The target is a YdhG-like domain-containing protein from Burkholderiales. Its site spans several strands, the loops around them and a neighbouring helical stretch.

Target sequence: MVTLDEAIKWGHLVYLSNGPVLLIRAEESRVLFGFWRGQRLREMDPLLKPGGKYEMATKEFREGDEVNAVLSRRLAKEAVRLNKTLGDPTKL

The starting design, an 86-residue minibinder: MSSIELEKIKVTIDGDDITVIVNYKDSDGKKKILNVKVKEKGEILKLIYDKKPELEWKIDIFLKIFVARALDSGSNIESKLKYKIV

The predicted pose of the binder on its target:
């Protein structure tokens, strides 16, 4: 089990393993859970919305929304695996 | 508009007991500690706070995501950060 590196970048909490993996960002009206290879994760979670640079896709949560912890864990694990097998998503 | 600054998040896993300690600066700039118990209920997490946090729904969602991805590590996690939530 590999501990992810963490950094604050662009107002986001960013986690890294072989390049950036995921972000968590609290905004005024929503909390974002985003992934640098999130477009590949959409089969696991269709609520991930493509957008931004690279293969990014992001899920938003608003007041009253429920967080599926099992799904969140699986997404993070797969995102780490994708960076390990495909390399840094910012170095396409 | 209210804001807080997260300074440290420590997740401790002791068997079925999952706790989160959050060191933060409140909206007045005072350093505070939030103690959180985490209960797994099916596929969701229920967070039980020792006191009502500022920006309650944002903190709740933020910490649920933070803890959910961290639990896969299988060990205690400590994050030191300077992250402002508005």
């Amino acid at each position: 089990m590999v501990t992810l590196d963490e950094a604050i970048k662009w107002g986001h909490l960013v986690y890294l393993s072989n390049g950036p993996v995921l972000l968590i960002r609290a905004e005024e009206s929503r909390v974002l859970f985003g992934f640098w290879r999130g477009q590949r994760l959409r089969e696991m979670d269709p609520l991930l919305k493509p957008g931004g640079k690279y293969e990014m896709a992001t899920k938003e949560f608003r007041e009253g929304d429920e967080v599926n912890a099992v799904l969140s864990r699986r997404l993070a694990k797969e995102a780490v695996r994708l960076n390990k097998t495909l390399g840094d998503p910012t170095k396409l | 508009m209210s804001s807080i600054e997260l300074e440290k998040i420590k997740v401790t896993i002791d068997g079925d007991d999952i706790t989160v300690i959050v060191n933060y600066k409140d909206s007045d700039g005072k350093k505070k500690i939030l103690n959180v118990k985490v209960k797994e209920k099916g596929e969701i997490l229920k967070l039980i706070y020792d006191k009502k946090p500022e920006l309650e729904w944002k903190i709740d969602i933020f910490l649920k995501i933070f803890v959910a991805r961290a639990l896969d590590s299988g060990s205690n996690i400590e994050s030191k950060l300077k992250y402002k939530i508005v």

Every structure and outcome here is computed, not measured. Replacements are made in the binder, and each variant is compared with the incumbent, the best design so far.

The first variant, E to R at position 40 with L to R at position 45, comes out far behind in the prediction. Binder E40 forms a salt bridge with target R73, and binder L45 rests against target A69. Neither arginine keeps a steady contact, and binder E43 loses its hydrogen bonds to the target. Positive charge near target R73 is plausibly unwelcome.

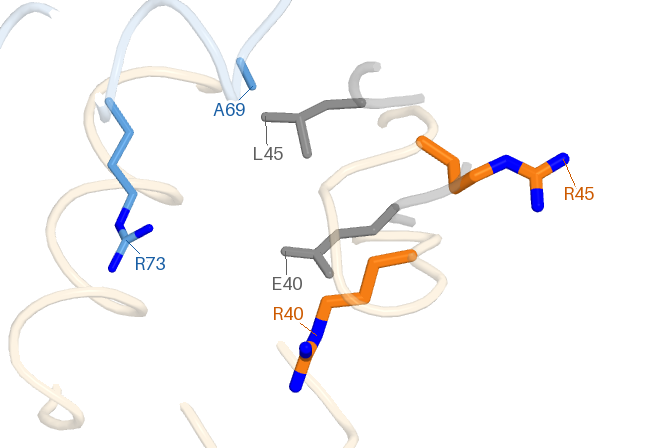
L to R at position 45 and E to R at position 40 beside target A69 and R73, with old side chains gray, new ones orange and target residues blue. These views use one predicted model apiece and draw its polar contacts as dashes; the discussion ignores those that don't recur across predictions.

With D to H at position 72 and S to K at position 79, predicted affinity decreases. The histidine still lies against target R73 and K77 but leaves M1, and it lacks the negative charge that suits these basic neighbours. The lysine merely touches target E6, to which the serine hydrogen-bonds.

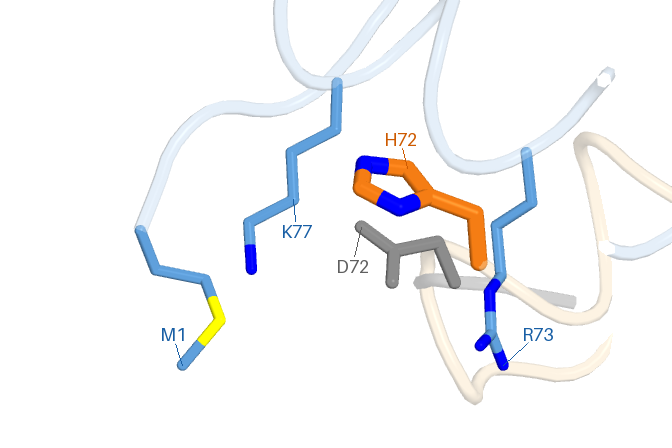
D to H at position 72, with target M1, R73 and K77.

Combining E to L at position 43 with F to Q at position 66 underperforms badly in silico. The leucine loses hydrogen bonds to target N68 and the V70 backbone. The glutamine trades nonpolar contact with target L13 for a hydrogen bond to Y15. Either loss could be responsible.

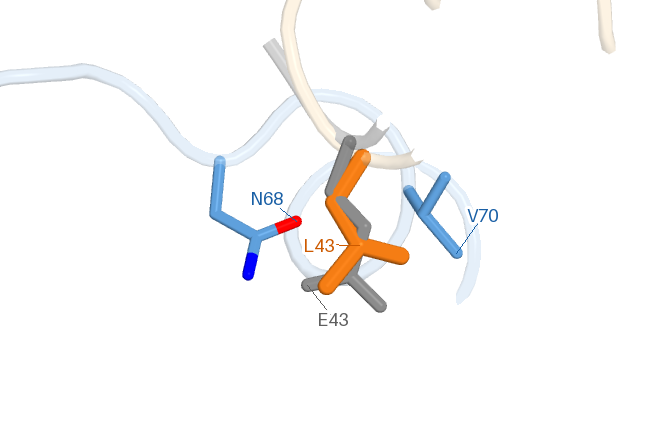
E to L at position 43, with target N68 and V70.

I to F at position 13 and K to R at position 82 leave predicted affinity about the same. Position 13 has no steady target contact, and either basic residue only grazes target I8, so little is at stake.

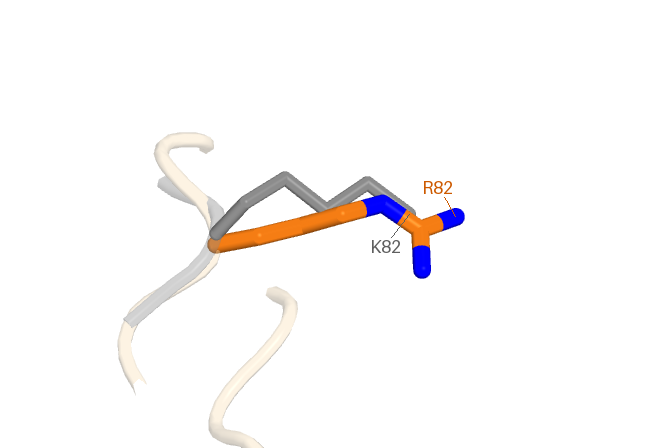
K to R at position 82, with no target residue near enough to draw.

The variant carrying S to I at position 73 and Y to L at position 83 draws level in the prediction. Position 73 loses only a faint contact with target M1. The leucine retains the tyrosine's packing against target I8, G11 and H12 without its hydrogen bonds to the G11 and A26 backbone, suggesting that those bonds are dispensable.

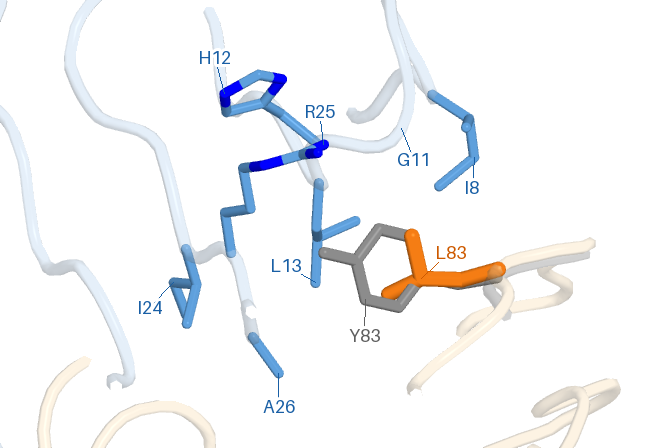
Y to L at position 83, with target I8, G11, H12 and A26 among the residues drawn.

After E to V at position 40 and F to Y at position 66, the modelled interface deteriorates sharply. The binder cannot be placed with confidence, so new contacts offer no explanation. Valine cannot form the salt bridge to target R73, and tyrosine adds a hydroxyl near nonpolar target L13, but either cause is conjecture.

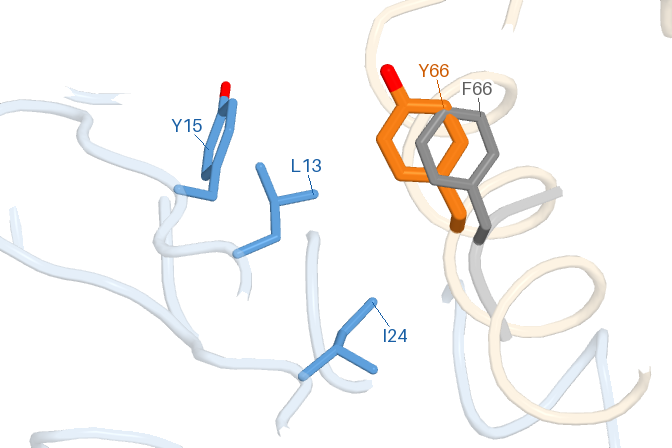
F to Y at position 66, with target L13, Y15 and I24.

R to M at position 69, together with D to E at position 72, comes out ahead in the prediction. The methionine gives up the arginine's hydrogen bond to target Y15 but keeps the packing on Y15 and L22 and extends it to L4, S72 and A76. A flexible, uncharged chain seems to suit this largely nonpolar patch. The glutamate, one carbon longer than aspartate, forms a salt bridge with target R73, while its backbone hydrogen-bonds to that of target V2. Both replacements are carried forward in the new incumbent, and the credit cannot be divided.

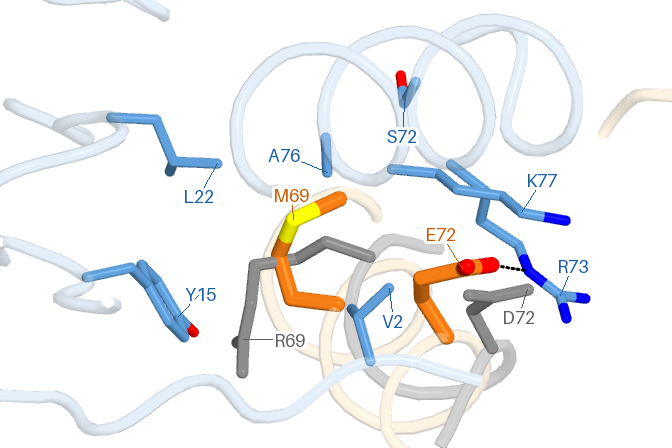
R to M at position 69 and D to E at position 72, with target V2, Y15, L22, S72, R73, A76 and K77.

With K to E at position 41 and S to K at position 75, the modelled interface is essentially unchanged. Neither position holds a steady target contact before or after, which probably explains why the altered charges matter so little.

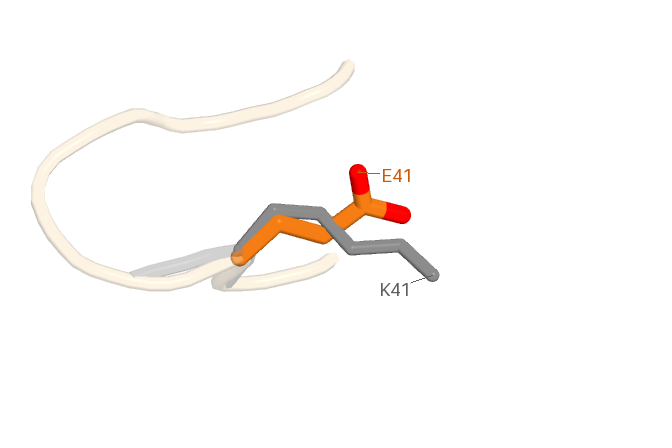
K to E at position 41, with no target residue close enough to show.

E to S at position 43 paired with I to T at position 65 underperforms in silico. Serine, like leucine earlier, loses the hydrogen bonds to target N68 and the V70 backbone. Binder I65 sits among target I24, F33, F61 and V67, whereas the smaller, more polar threonine misses both phenylalanines and probably underfills this hydrophobic cluster.

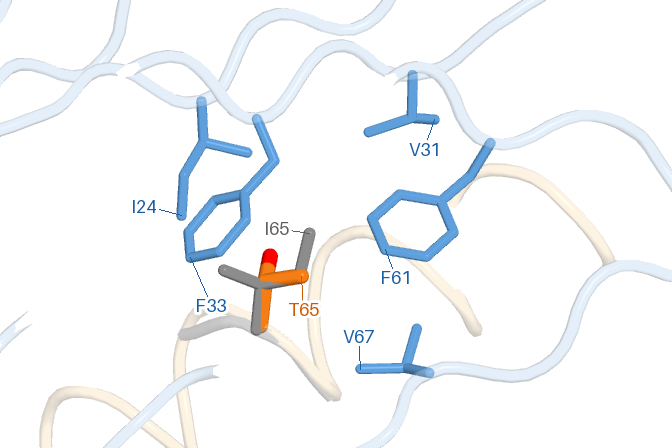
I to T at position 65, with target I24, V31, F33, F61 and V67.

Predicted affinity decreases steeply with M to R at position 69 and Y to F at position 83. The restored arginine bonds to target E6 and Y15 but abandons L4, L22, S72 and A76. The phenylalanine keeps target I8 while losing H12 and the hydrogen bond to A26. Since leucine is tolerated at position 83, the arginine is the likelier cause, though it is not isolated.

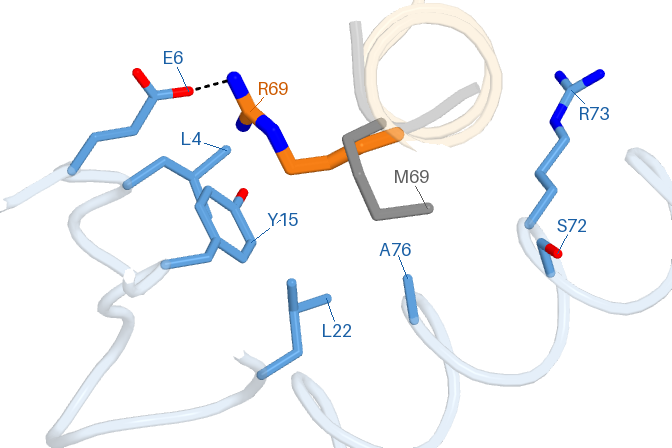
M to R at position 69, with target L4, E6, Y15, L22, S72, R73 and A76.

The variant with I to S at position 44 and Y to A at position 83 falls behind in the prediction. Both side chains shrink: the serine only brushes target E66, against which the isoleucine packs, and the alanine loses target I8 and scarcely reaches H12. Lost packing is a reasonable explanation at either position.

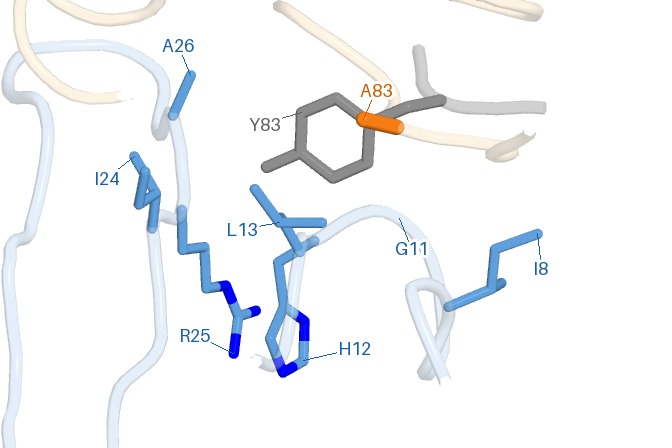
Y to A at position 83, with target I8, G11, H12 and A26 among the residues shown.

The modelled interface deteriorates with M to T at position 69 and S to F at position 73. The short threonine touches target F33 and A76 but loses L4, Y15, L22 and S72. The phenylalanine reaches target V2 and V80, yet binder E72 loses its hold on V2, so the added bulk may displace a useful contact.

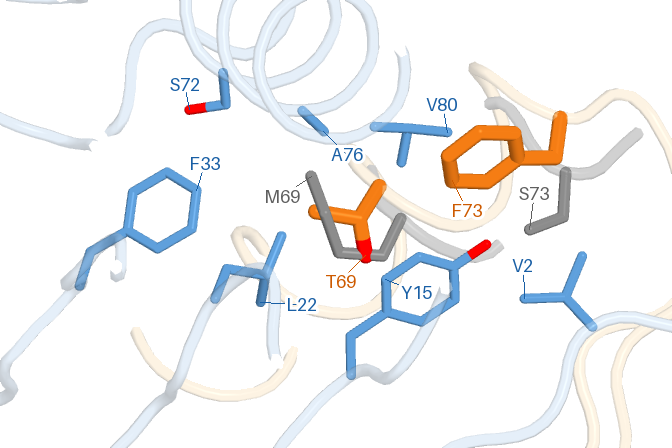
M to T at position 69 and S to F at position 73, with target V2, Y15, L22, F33, S72, A76 and V80.

I to K at position 77 with V to P at position 86 outperforms the incumbent in silico. The isoleucine hardly meets target E6, whereas the lysine lies against it and forms a salt bridge. At the binder's end, proline settles onto target A26 and E27, where valine only skims E27 and E28. Charge pairing and a stiffer terminus may both help, and this variant becomes the incumbent.

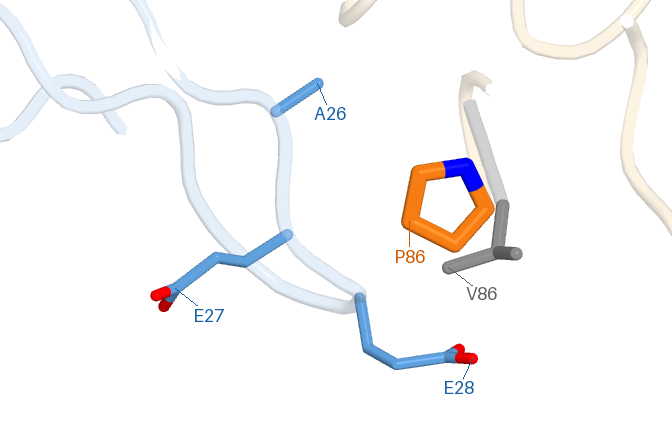
V to P at position 86, with target A26, E27 and E28.

With I to K at position 61 and E to K at position 72, predicted affinity decreases. The first lysine keeps contact with target V31, F61 and V67 and hydrogen-bonds to the D65 backbone, but brings charge to a nonpolar patch. The second loses target V2, R73 and K77 and touches only M1, as repulsion between like charges would suggest.

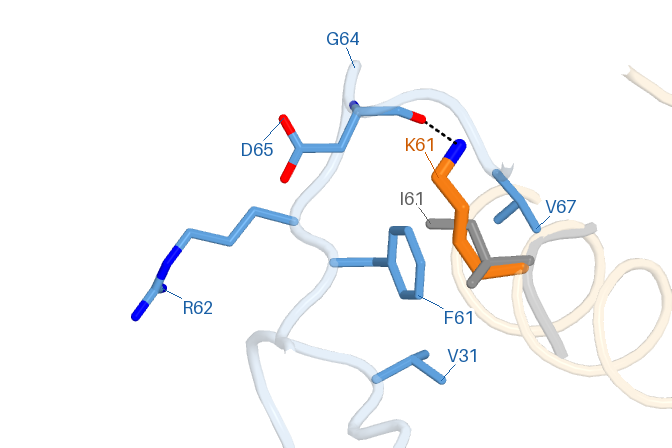
I to K at position 61, with target V31, F61, D65 and V67 among the residues drawn.

I to T at position 61 and F to L at position 62 make no clear difference in the prediction. The threonine keeps target V31 and F61 but loses V67, and the leucine keeps target I24 but loses L13. New contacts from binder W57 to target V31 and F61 may compensate.

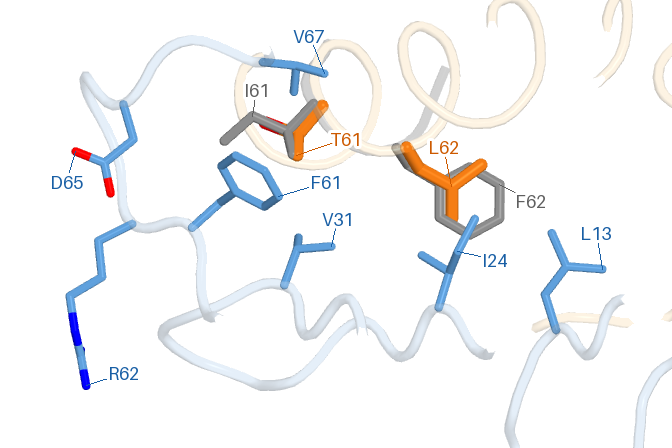
I to T at position 61 and F to L at position 62, with target L13, I24, V31, F61 and V67 among those shown.

A variant with D to K at position 28 and F to L at position 66 matches the incumbent in silico. Position 28 makes no steady target contact. The leucine only grazes target L13, Y15 and I24, so firm packing on L13 seems optional. Both variants with a more polar residue here fare poorly, although each carries another replacement.

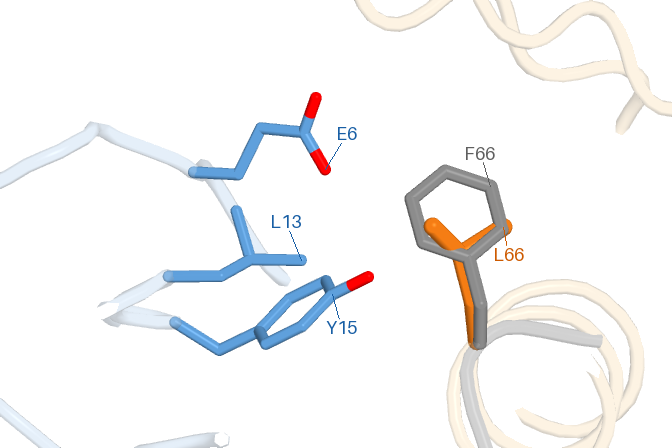
F to L at position 66, with target E6, L13 and Y15.

The best design carries R to M at position 69, D to E at position 72, I to K at position 77 and V to P at position 86. It comes out far ahead of the start in the prediction, with a confidently modelled interface.

Its sequence: MSSIELEKIKVTIDGDDITVIVNYKDSDGKKKILNVKVKEKGEILKLIYDKKPELEWKIDIFLKIFVAMALESGSNKESKLKYKIP

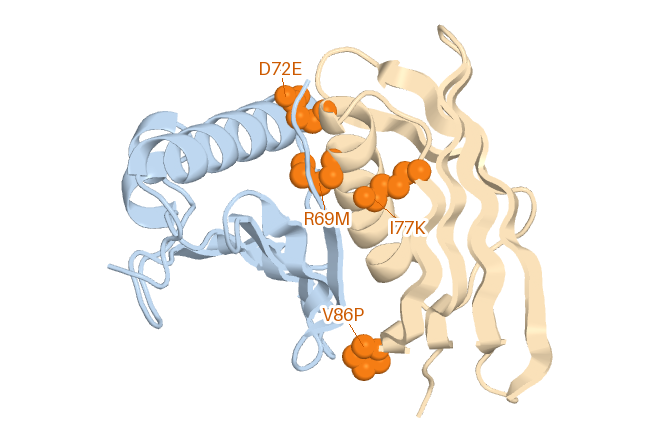
The final complex, with the target pale blue, the binder pale orange and side chains that differ from the start as orange spheres.

For this target, the predictions favor a binder helix with a nonpolar face: isoleucine at position 65 against target I24, F33, F61 and V67, methionine at 69 against target Y15 and L22, and hydrophobic residues at 62 and 66. Around it, they favor glutamate at binder position 43 for target N68, glutamate at 72 for target R73 and lysine at 77 for target E6, with a sizeable side chain at 83 near target I8 and proline at 86. Binder W57 and K58 also contact the target but are untested.

The predictions disfavor positive charge at binder positions 40, 45, 61, 69 and 72, polar groups at 66, and small side chains at 44, 65, 69 and 83. Because replacements come in pairs, each preference remains an inference.